Fitting a nanobody to a heavy-metal-associated domain

The site on this bacterial heavy-metal-associated domain-containing protein posed a mixed chemical problem. A helix offered exposed methionine and phenylalanine side chains, while next to it lay an acidic stretch and a strand with backbone groups open to hydrogen bonding. A nanobody had to bury the greasy part without stranding polar groups away from water. Every structure and binding outcome below was computed, and none was measured.

Target sequence: MKKNLLILILFFSSVFSQDSNLEVEKDQLVVEVSGMVCAMCAFGIQEGLSELSFLNEKAYKDDGINIDLDTQMIYIPIDLSKKIDEWEAIQIINDAGYDTVAIYTNFDGNKIEKKTIPKLVG

Starting nanobody: QVQLQESGGGLVQAGGSLRLSCAASGSIDSTYFIGWYRQAPGKQRELVAVIDEGDTNYADSVKGRFTISRDNAKNTVYLQMDSLRPEDTAVYYCNAQRLTPNNKRYWGQGTQVTVSS

Numbering is sequential along each chain, with no antibody scheme applied. At the start, the binder's F33, L47, V50 and Q97 gathered around target F43, while its CDR3 loop ran along target N66, I67 and D68. All mutations were in the binder, and each candidate was built on the running best.

The first candidate, P101Q in CDR3, made the predicted interaction stronger than that of the starting design. Proline had packed against target D68 and Y75, with a backbone hydrogen bond to N66. Glutamine kept the bond and the Y75 contact but left D68, and binder R105 came away from target D63. These losses did not explain the gain, though removing the proline ring may have relaxed the loop. P101Q was carried forward.

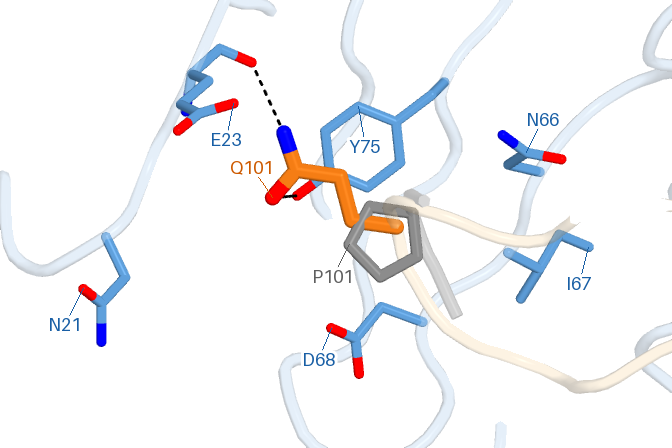
P101Q near target N66, D68 and Y75, with the old side chain gray, the new one orange and target residues blue. In every panel, a dashed line is a polar contact in that particular model; only those that persist from model to model count as bonds in the text.

For V50T in CDR2, the model expected binding to fall sharply. Valine had rested against target M40 and F43, and the variant could not be placed reliably. Threonine is almost the same shape, so the likely cost was a hydroxyl replacing a methyl against a nonpolar surface. Valine stayed.

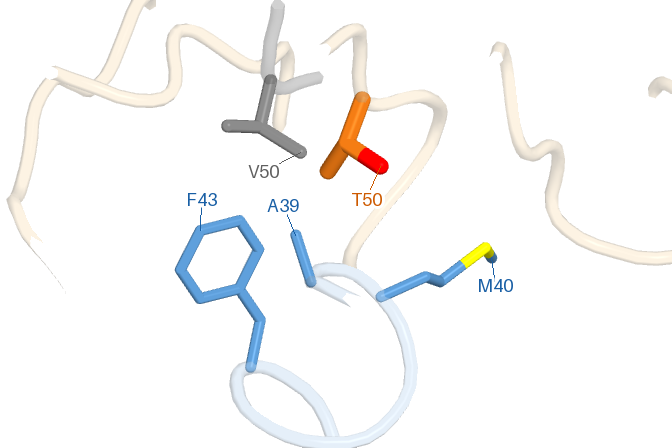
V50T beside target A39, M40 and F43.

For binding to the target, F33T in CDR1 was predicted to be detrimental. The phenylalanine had covered target A39 and F43, whereas threonine gave no dependable binding arrangement. A short, partly polar side chain probably could not replace that ring, and F33 was kept.

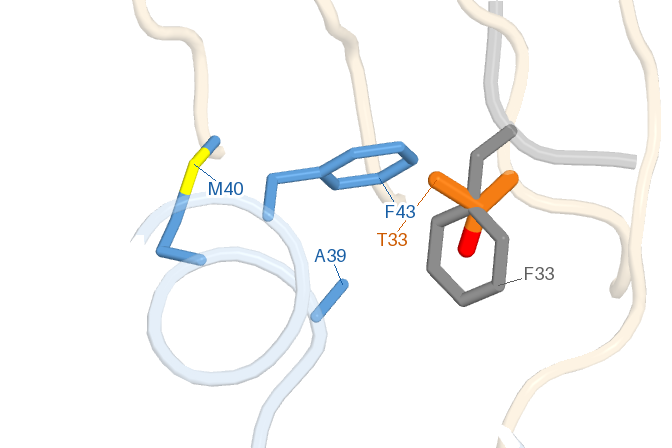
F33T with target A39, M40 and F43.

Relative to the running best, Q101F weakened the modelled interaction. Glutamine had lain against target Y75 with its backbone bonded to N66, and with phenylalanine the docking became uncertain. Despite the nearby tyrosine, this largely polar corner seemed ill suited to a rigid hydrophobic ring. Q101 remained.

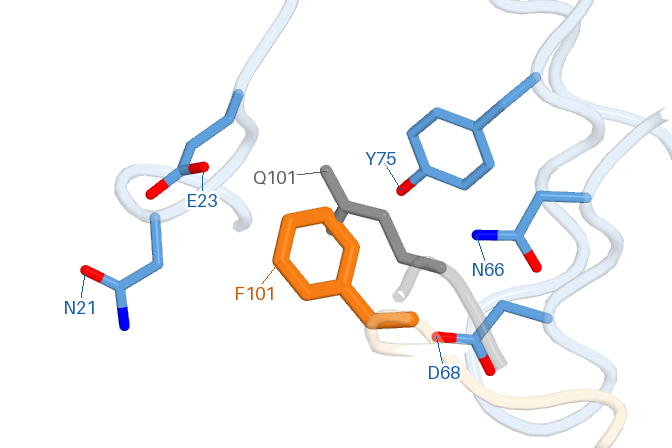
Q101F among target E23, N66, D68 and Y75.

With L99I in CDR3, binding was expected to rise. Leucine had touched target A39, A42, F43, I67 and L69, and bonded to L69 backbone to backbone. Isoleucine kept A42, F43 and I67, gave up the rest and reached Q46. Elsewhere, binder Y37 gained a hydrogen bond to target E47, and binder R105 one to the backbone of target Y60. Against that, binder T100 lost its backbone bond to target I67, and binder R45 came close to the like-charged target K61. Moving the branch nearer the backbone apparently reseated the nanobody for a net benefit. This became the running best.

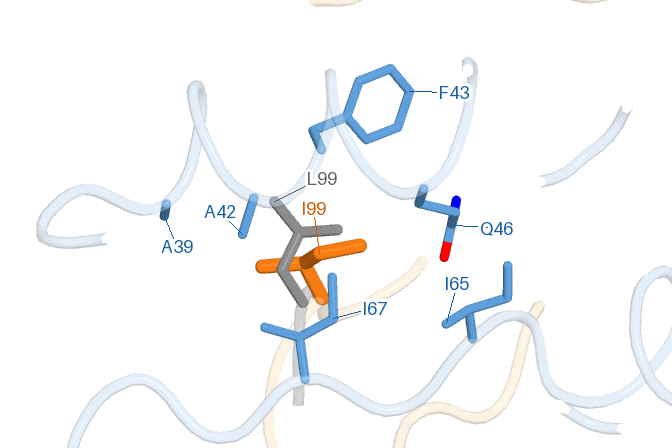
L99I near target A42, F43, Q46 and I67, with the old binder laid onto the new pose.

The combination V50R+D55M+I99Y+R105L was predicted to be strongly detrimental, and no credible complex emerged. It put a charge where V50 had met target M40 and F43, and a large ring where I99 had fitted between helix and strand. It also removed the arginine lying along target Y60, D62, D63 and G64. D55 had only grazed target M40. With several plausible causes, none could be singled out, and the set was discarded.

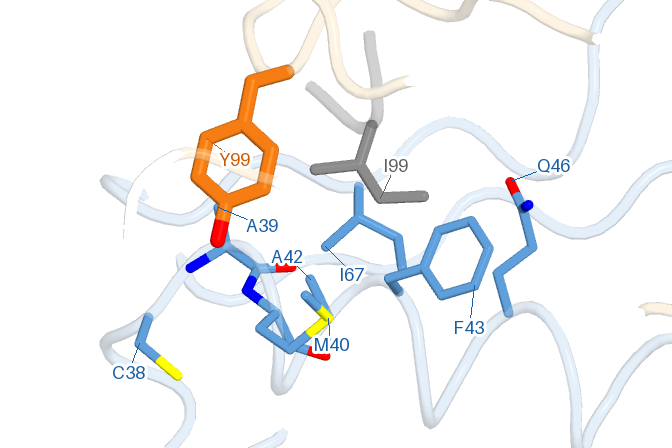
I99Y near target A42, F43, Q46 and I67, with the variant laid onto the earlier design's pose.

Compared with the running best, F33E+T56V+I99M+R105H made the predicted interaction much weaker. The model could not settle on a placement. Glutamate brought a charge to the nonpolar patch of target A39, M40 and F43, methionine replaced the compact I99, and histidine lacked arginine's reach toward the target's Y60 to G64 stretch. T56 had been peripheral. Any of the larger disruptions could have been responsible, and nothing was retained.

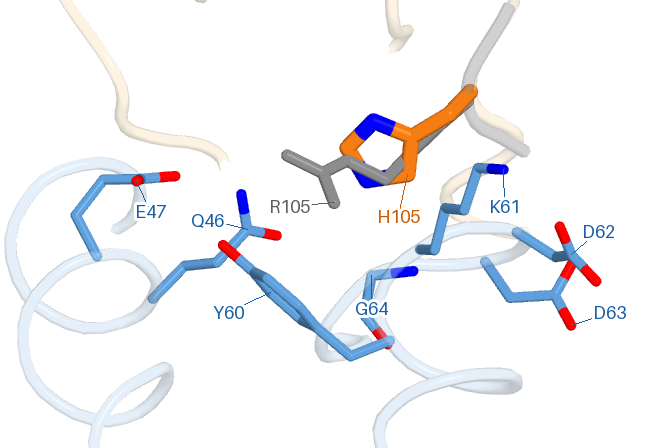
R105H beside target Y60, K61, D62 and D63, with the variant laid onto the earlier design's pose.

For I34M+D52L+D55E+Q101R, the model expected tighter binding. Position 34 had no steady target contact either way, and L52 only brushed target A39 and M40. E55 packed against M40, which aspartate had scarcely reached. Q101 had by now only skimmed the target strand, whereas R101 lay against Y75 and formed a backbone hydrogen bond with I67. Binder T100 also recovered its bond to I67. Better strand pairing was a reasonable explanation, but no single mutation could take the credit. All four were carried forward.

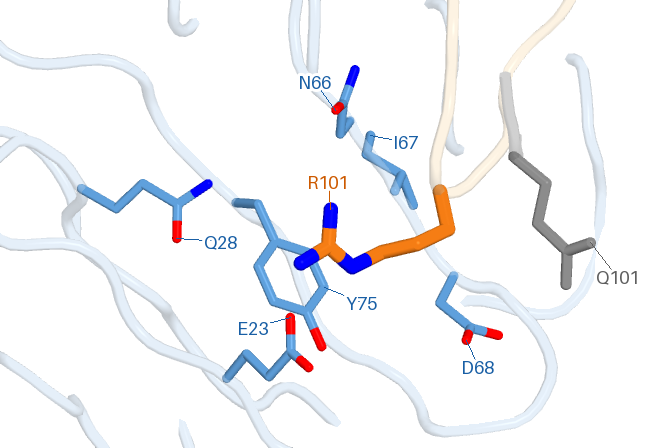
Q101R with target N66, I67, D68 and Y75.

R101W was unfavorable for predicted binding. Tryptophan still packed on target Y75, but the backbone bond at this position moved from target I67 to N66, and binder T100 lost its I67 bond as well. A new contact between binder I99 and target Q46 did not compensate. Together with Q101F, this suggested that a flexible polar side chain suited the position better than an aromatic one. Arginine stayed.

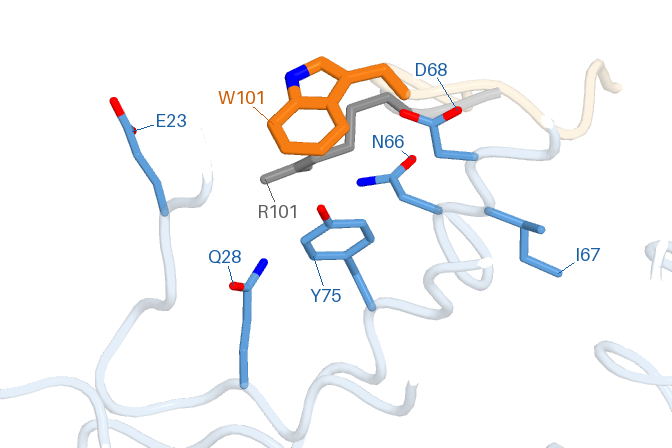
R101W near target N66, I67, D68 and Y75.

Against the running best, F33L+E55Y+N57H+I99S greatly weakened the computed interaction and left the binding geometry unresolved. Leucine removed the ring covering target A39, M40 and F43, while serine removed most of the side chain touching F43 and I67. Both CDR2 changes fell next to target M40. Thinner hydrophobic packing was a likely cause, although the effects could not be separated. The candidate was dropped.

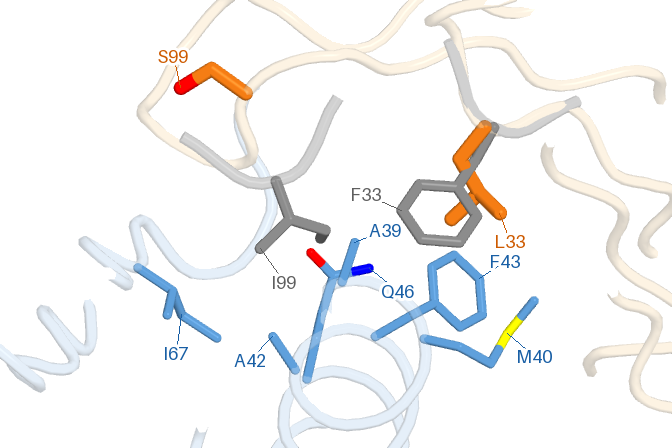
I99S and F33L around target A39, M40, F43 and I67, with the variant laid onto the earlier design's pose.

For N102F in CDR3, binding was expected to hold about level. Both side chains made only glancing contact with target N66. Binder I99 and R101 picked up packing on target Q46 and D68 respectively, while binder Q97 lost target F43. The position seemed too peripheral for the ring to matter, and the running best was unchanged.

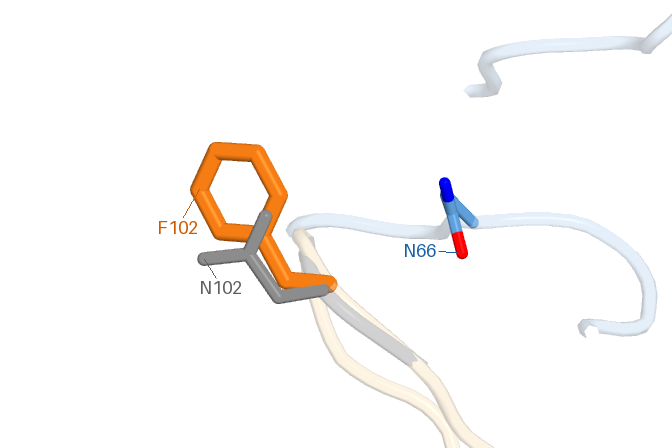
N102F next to target N66.

F33N was predicted to be very harmful to binding. The ring's packing on target A39, M40 and F43 gave way to a complex the model could not define. As with threonine, a small polar group probably covered this hydrophobic patch poorly. Phenylalanine was retained.

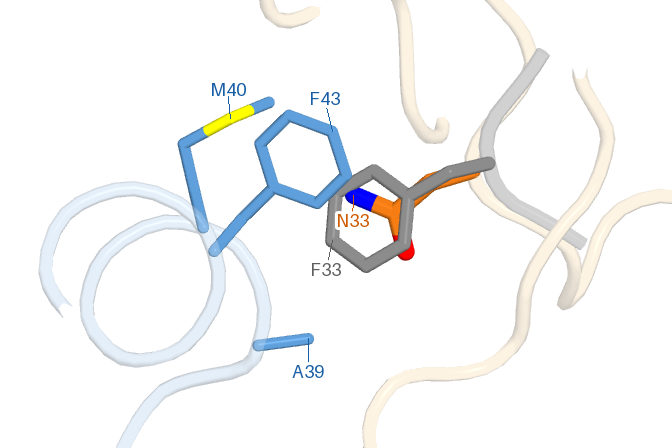
F33N facing target A39, M40 and F43.

Relative to the running best, F33W made the modelled interaction far weaker. Tryptophan still reached target A39 and F43 but lost M40. Binder E55 also left target M40, Q97 left target F43, and T100 lost its backbone bond to target I67. The larger ring seemed to unsettle its neighbors, suggesting that position 33 needed the right size as well as hydrophobic character. F33 stayed again.

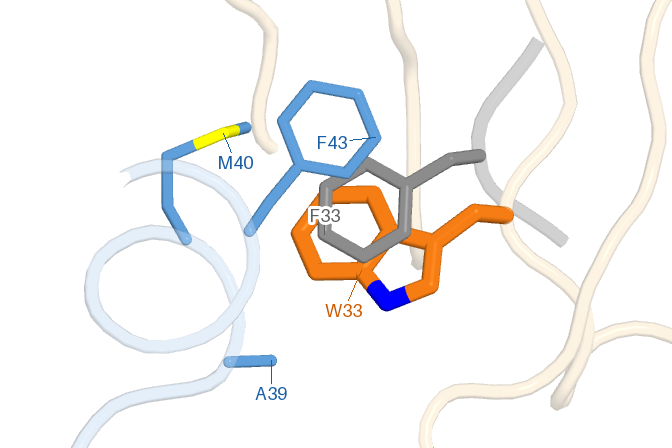
F33W against target A39, M40 and F43.

With E53R+N57V+N102F+K104E, the model expected binding to improve. V57 packed on target M40, which asparagine had hardly met, although binder V50 and E55 lost their M40 contacts. Position 53 made no steady contact, and F102 still only grazed target N66. K104E gave up a salt bridge to target D63. Elsewhere, binder R101 gained packing on target D68 and a hydrogen bond to Y75, I99 reached target Q46, and Q97 lost its packing on target F43. Valine against methionine was a sensible pairing, but it was never tested alone, and N102F by itself had been neutral. The whole set entered the running best.

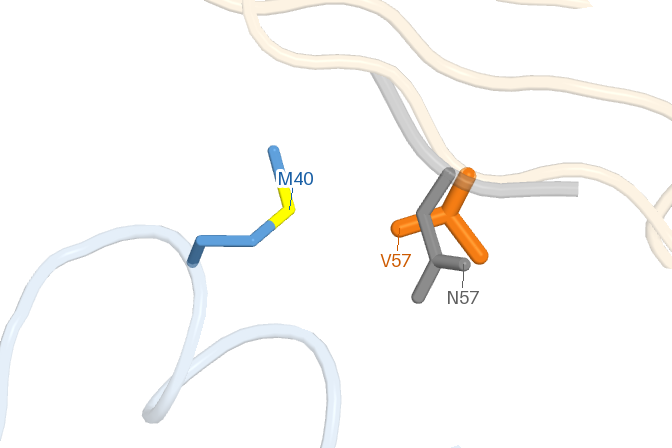
N57V beside target M40.

The set F33W+T56M+N103H+R105S was heavily detrimental to predicted binding, with no trustworthy docking. It repeated the tryptophan substitution and also changed two polar CDR3 residues. N103 had hydrogen bonded to the backbone of target D63 and I65. R105 had formed a salt bridge with target E47 and a hydrogen bond to the Y60 backbone, probably beyond serine's reach. T56 had no steady contact. F33W alone had already been costly, so the others' shares were unclear. None was kept.

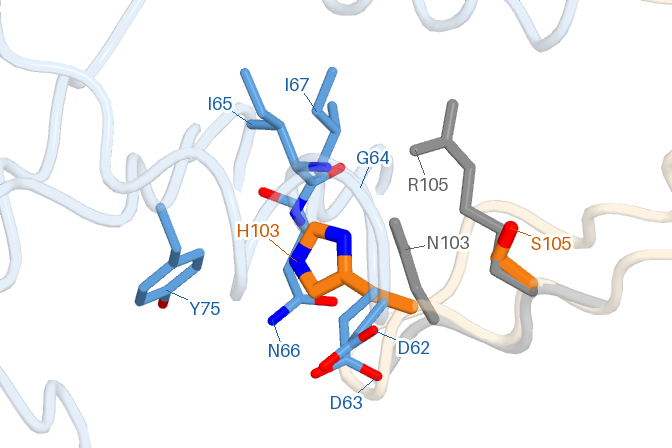
N103H and R105S near target D62, D63, I65 and N66, with the variant laid onto the earlier design's pose.

Taken alone, N103H made the predicted interaction much weaker than the running best's. Besides bonding to the backbone of target D63 and I65, asparagine had packed on N66 and bonded to it through its own backbone. The histidine variant could not be positioned with any certainty. Its ring can form hydrogen bonds, but probably could not reproduce the small amide's geometry. N103 was kept.

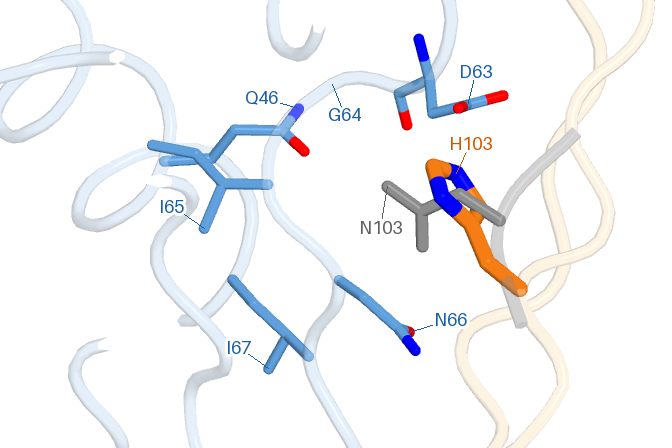
N103H among target D63, G64, I65 and N66.

For N103P, the model expected binding to drop. Proline still packed on target N66 but lost the position's hydrogen bonds, having neither a side-chain amide nor a backbone NH. Binder R101 gained a backbone bond to target I67 while losing its bond to Y75, and R105 made extra contacts with target Y60. The loop adjusted, but apparently could not replace what asparagine supplied. The mutation was not adopted.

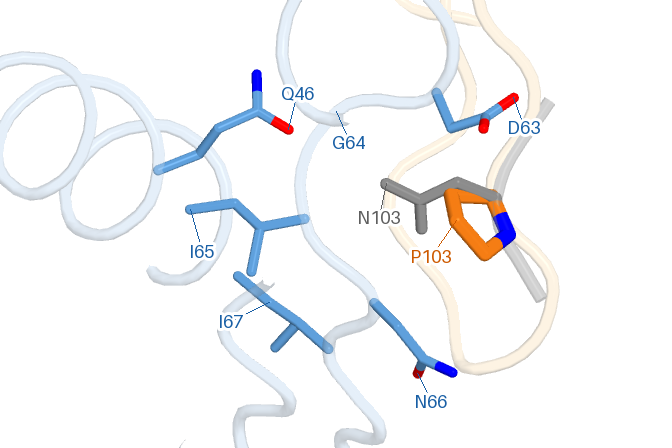
N103P with target D63, G64, I65 and N66.

The best design overall was the candidate that added E53R+N57V+N102F+K104E. It had a confidently modelled interface and was predicted to bind far better than the start, from which it differed by I34M+D52L+E53R+D55E+N57V+L99I+P101R+N102F+K104E.

Final nanobody: QVQLQESGGGLVQAGGSLRLSCAASGSIDSTYFMGWYRQAPGKQRELVAVILRGETVYADSVKGRFTISRDNAKNTVYLQMDSLRPEDTAVYYCNAQRITRFNERYWGQGTQVTVSS

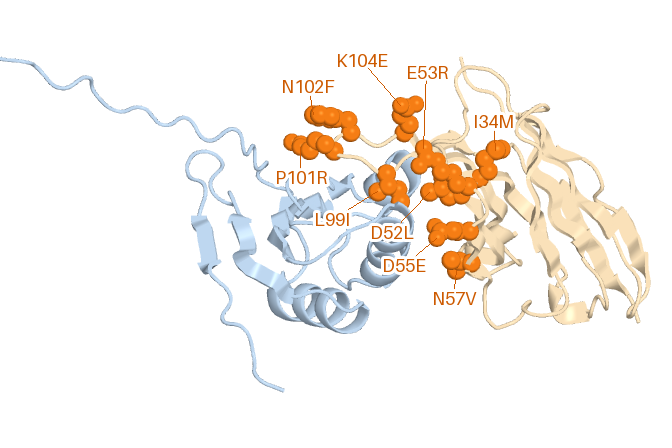
The final complex, with the target pale blue, the binder pale orange and side chains that differ from the start shown as orange spheres.

For this target, the predictions favored a closely fitted hydrophobic cover over the helix around A39, M40 and F43. In the binder, that meant phenylalanine at 33, valine at 50 and isoleucine at 99, the last spanning the helix and target I67. L47 and V57 completed the cover, though neither was tested alone. Smaller polar residues or tryptophan at 33, and even a single hydroxyl at 50, were changes to avoid.

Along the target's strand and acidic stretch, the predictions favored well-placed polar groups. Binder T100 paired its backbone with target I67, position 101 did better with glutamine or arginine than with an aromatic ring, and position 103 preferred asparagine to histidine or proline. Binder Y37 and R105 engaged target E47, although R105 was only ever replaced alongside other mutations. Position 102 tolerated a large change and looked like a safer place to vary than the hydrophobic center or N103.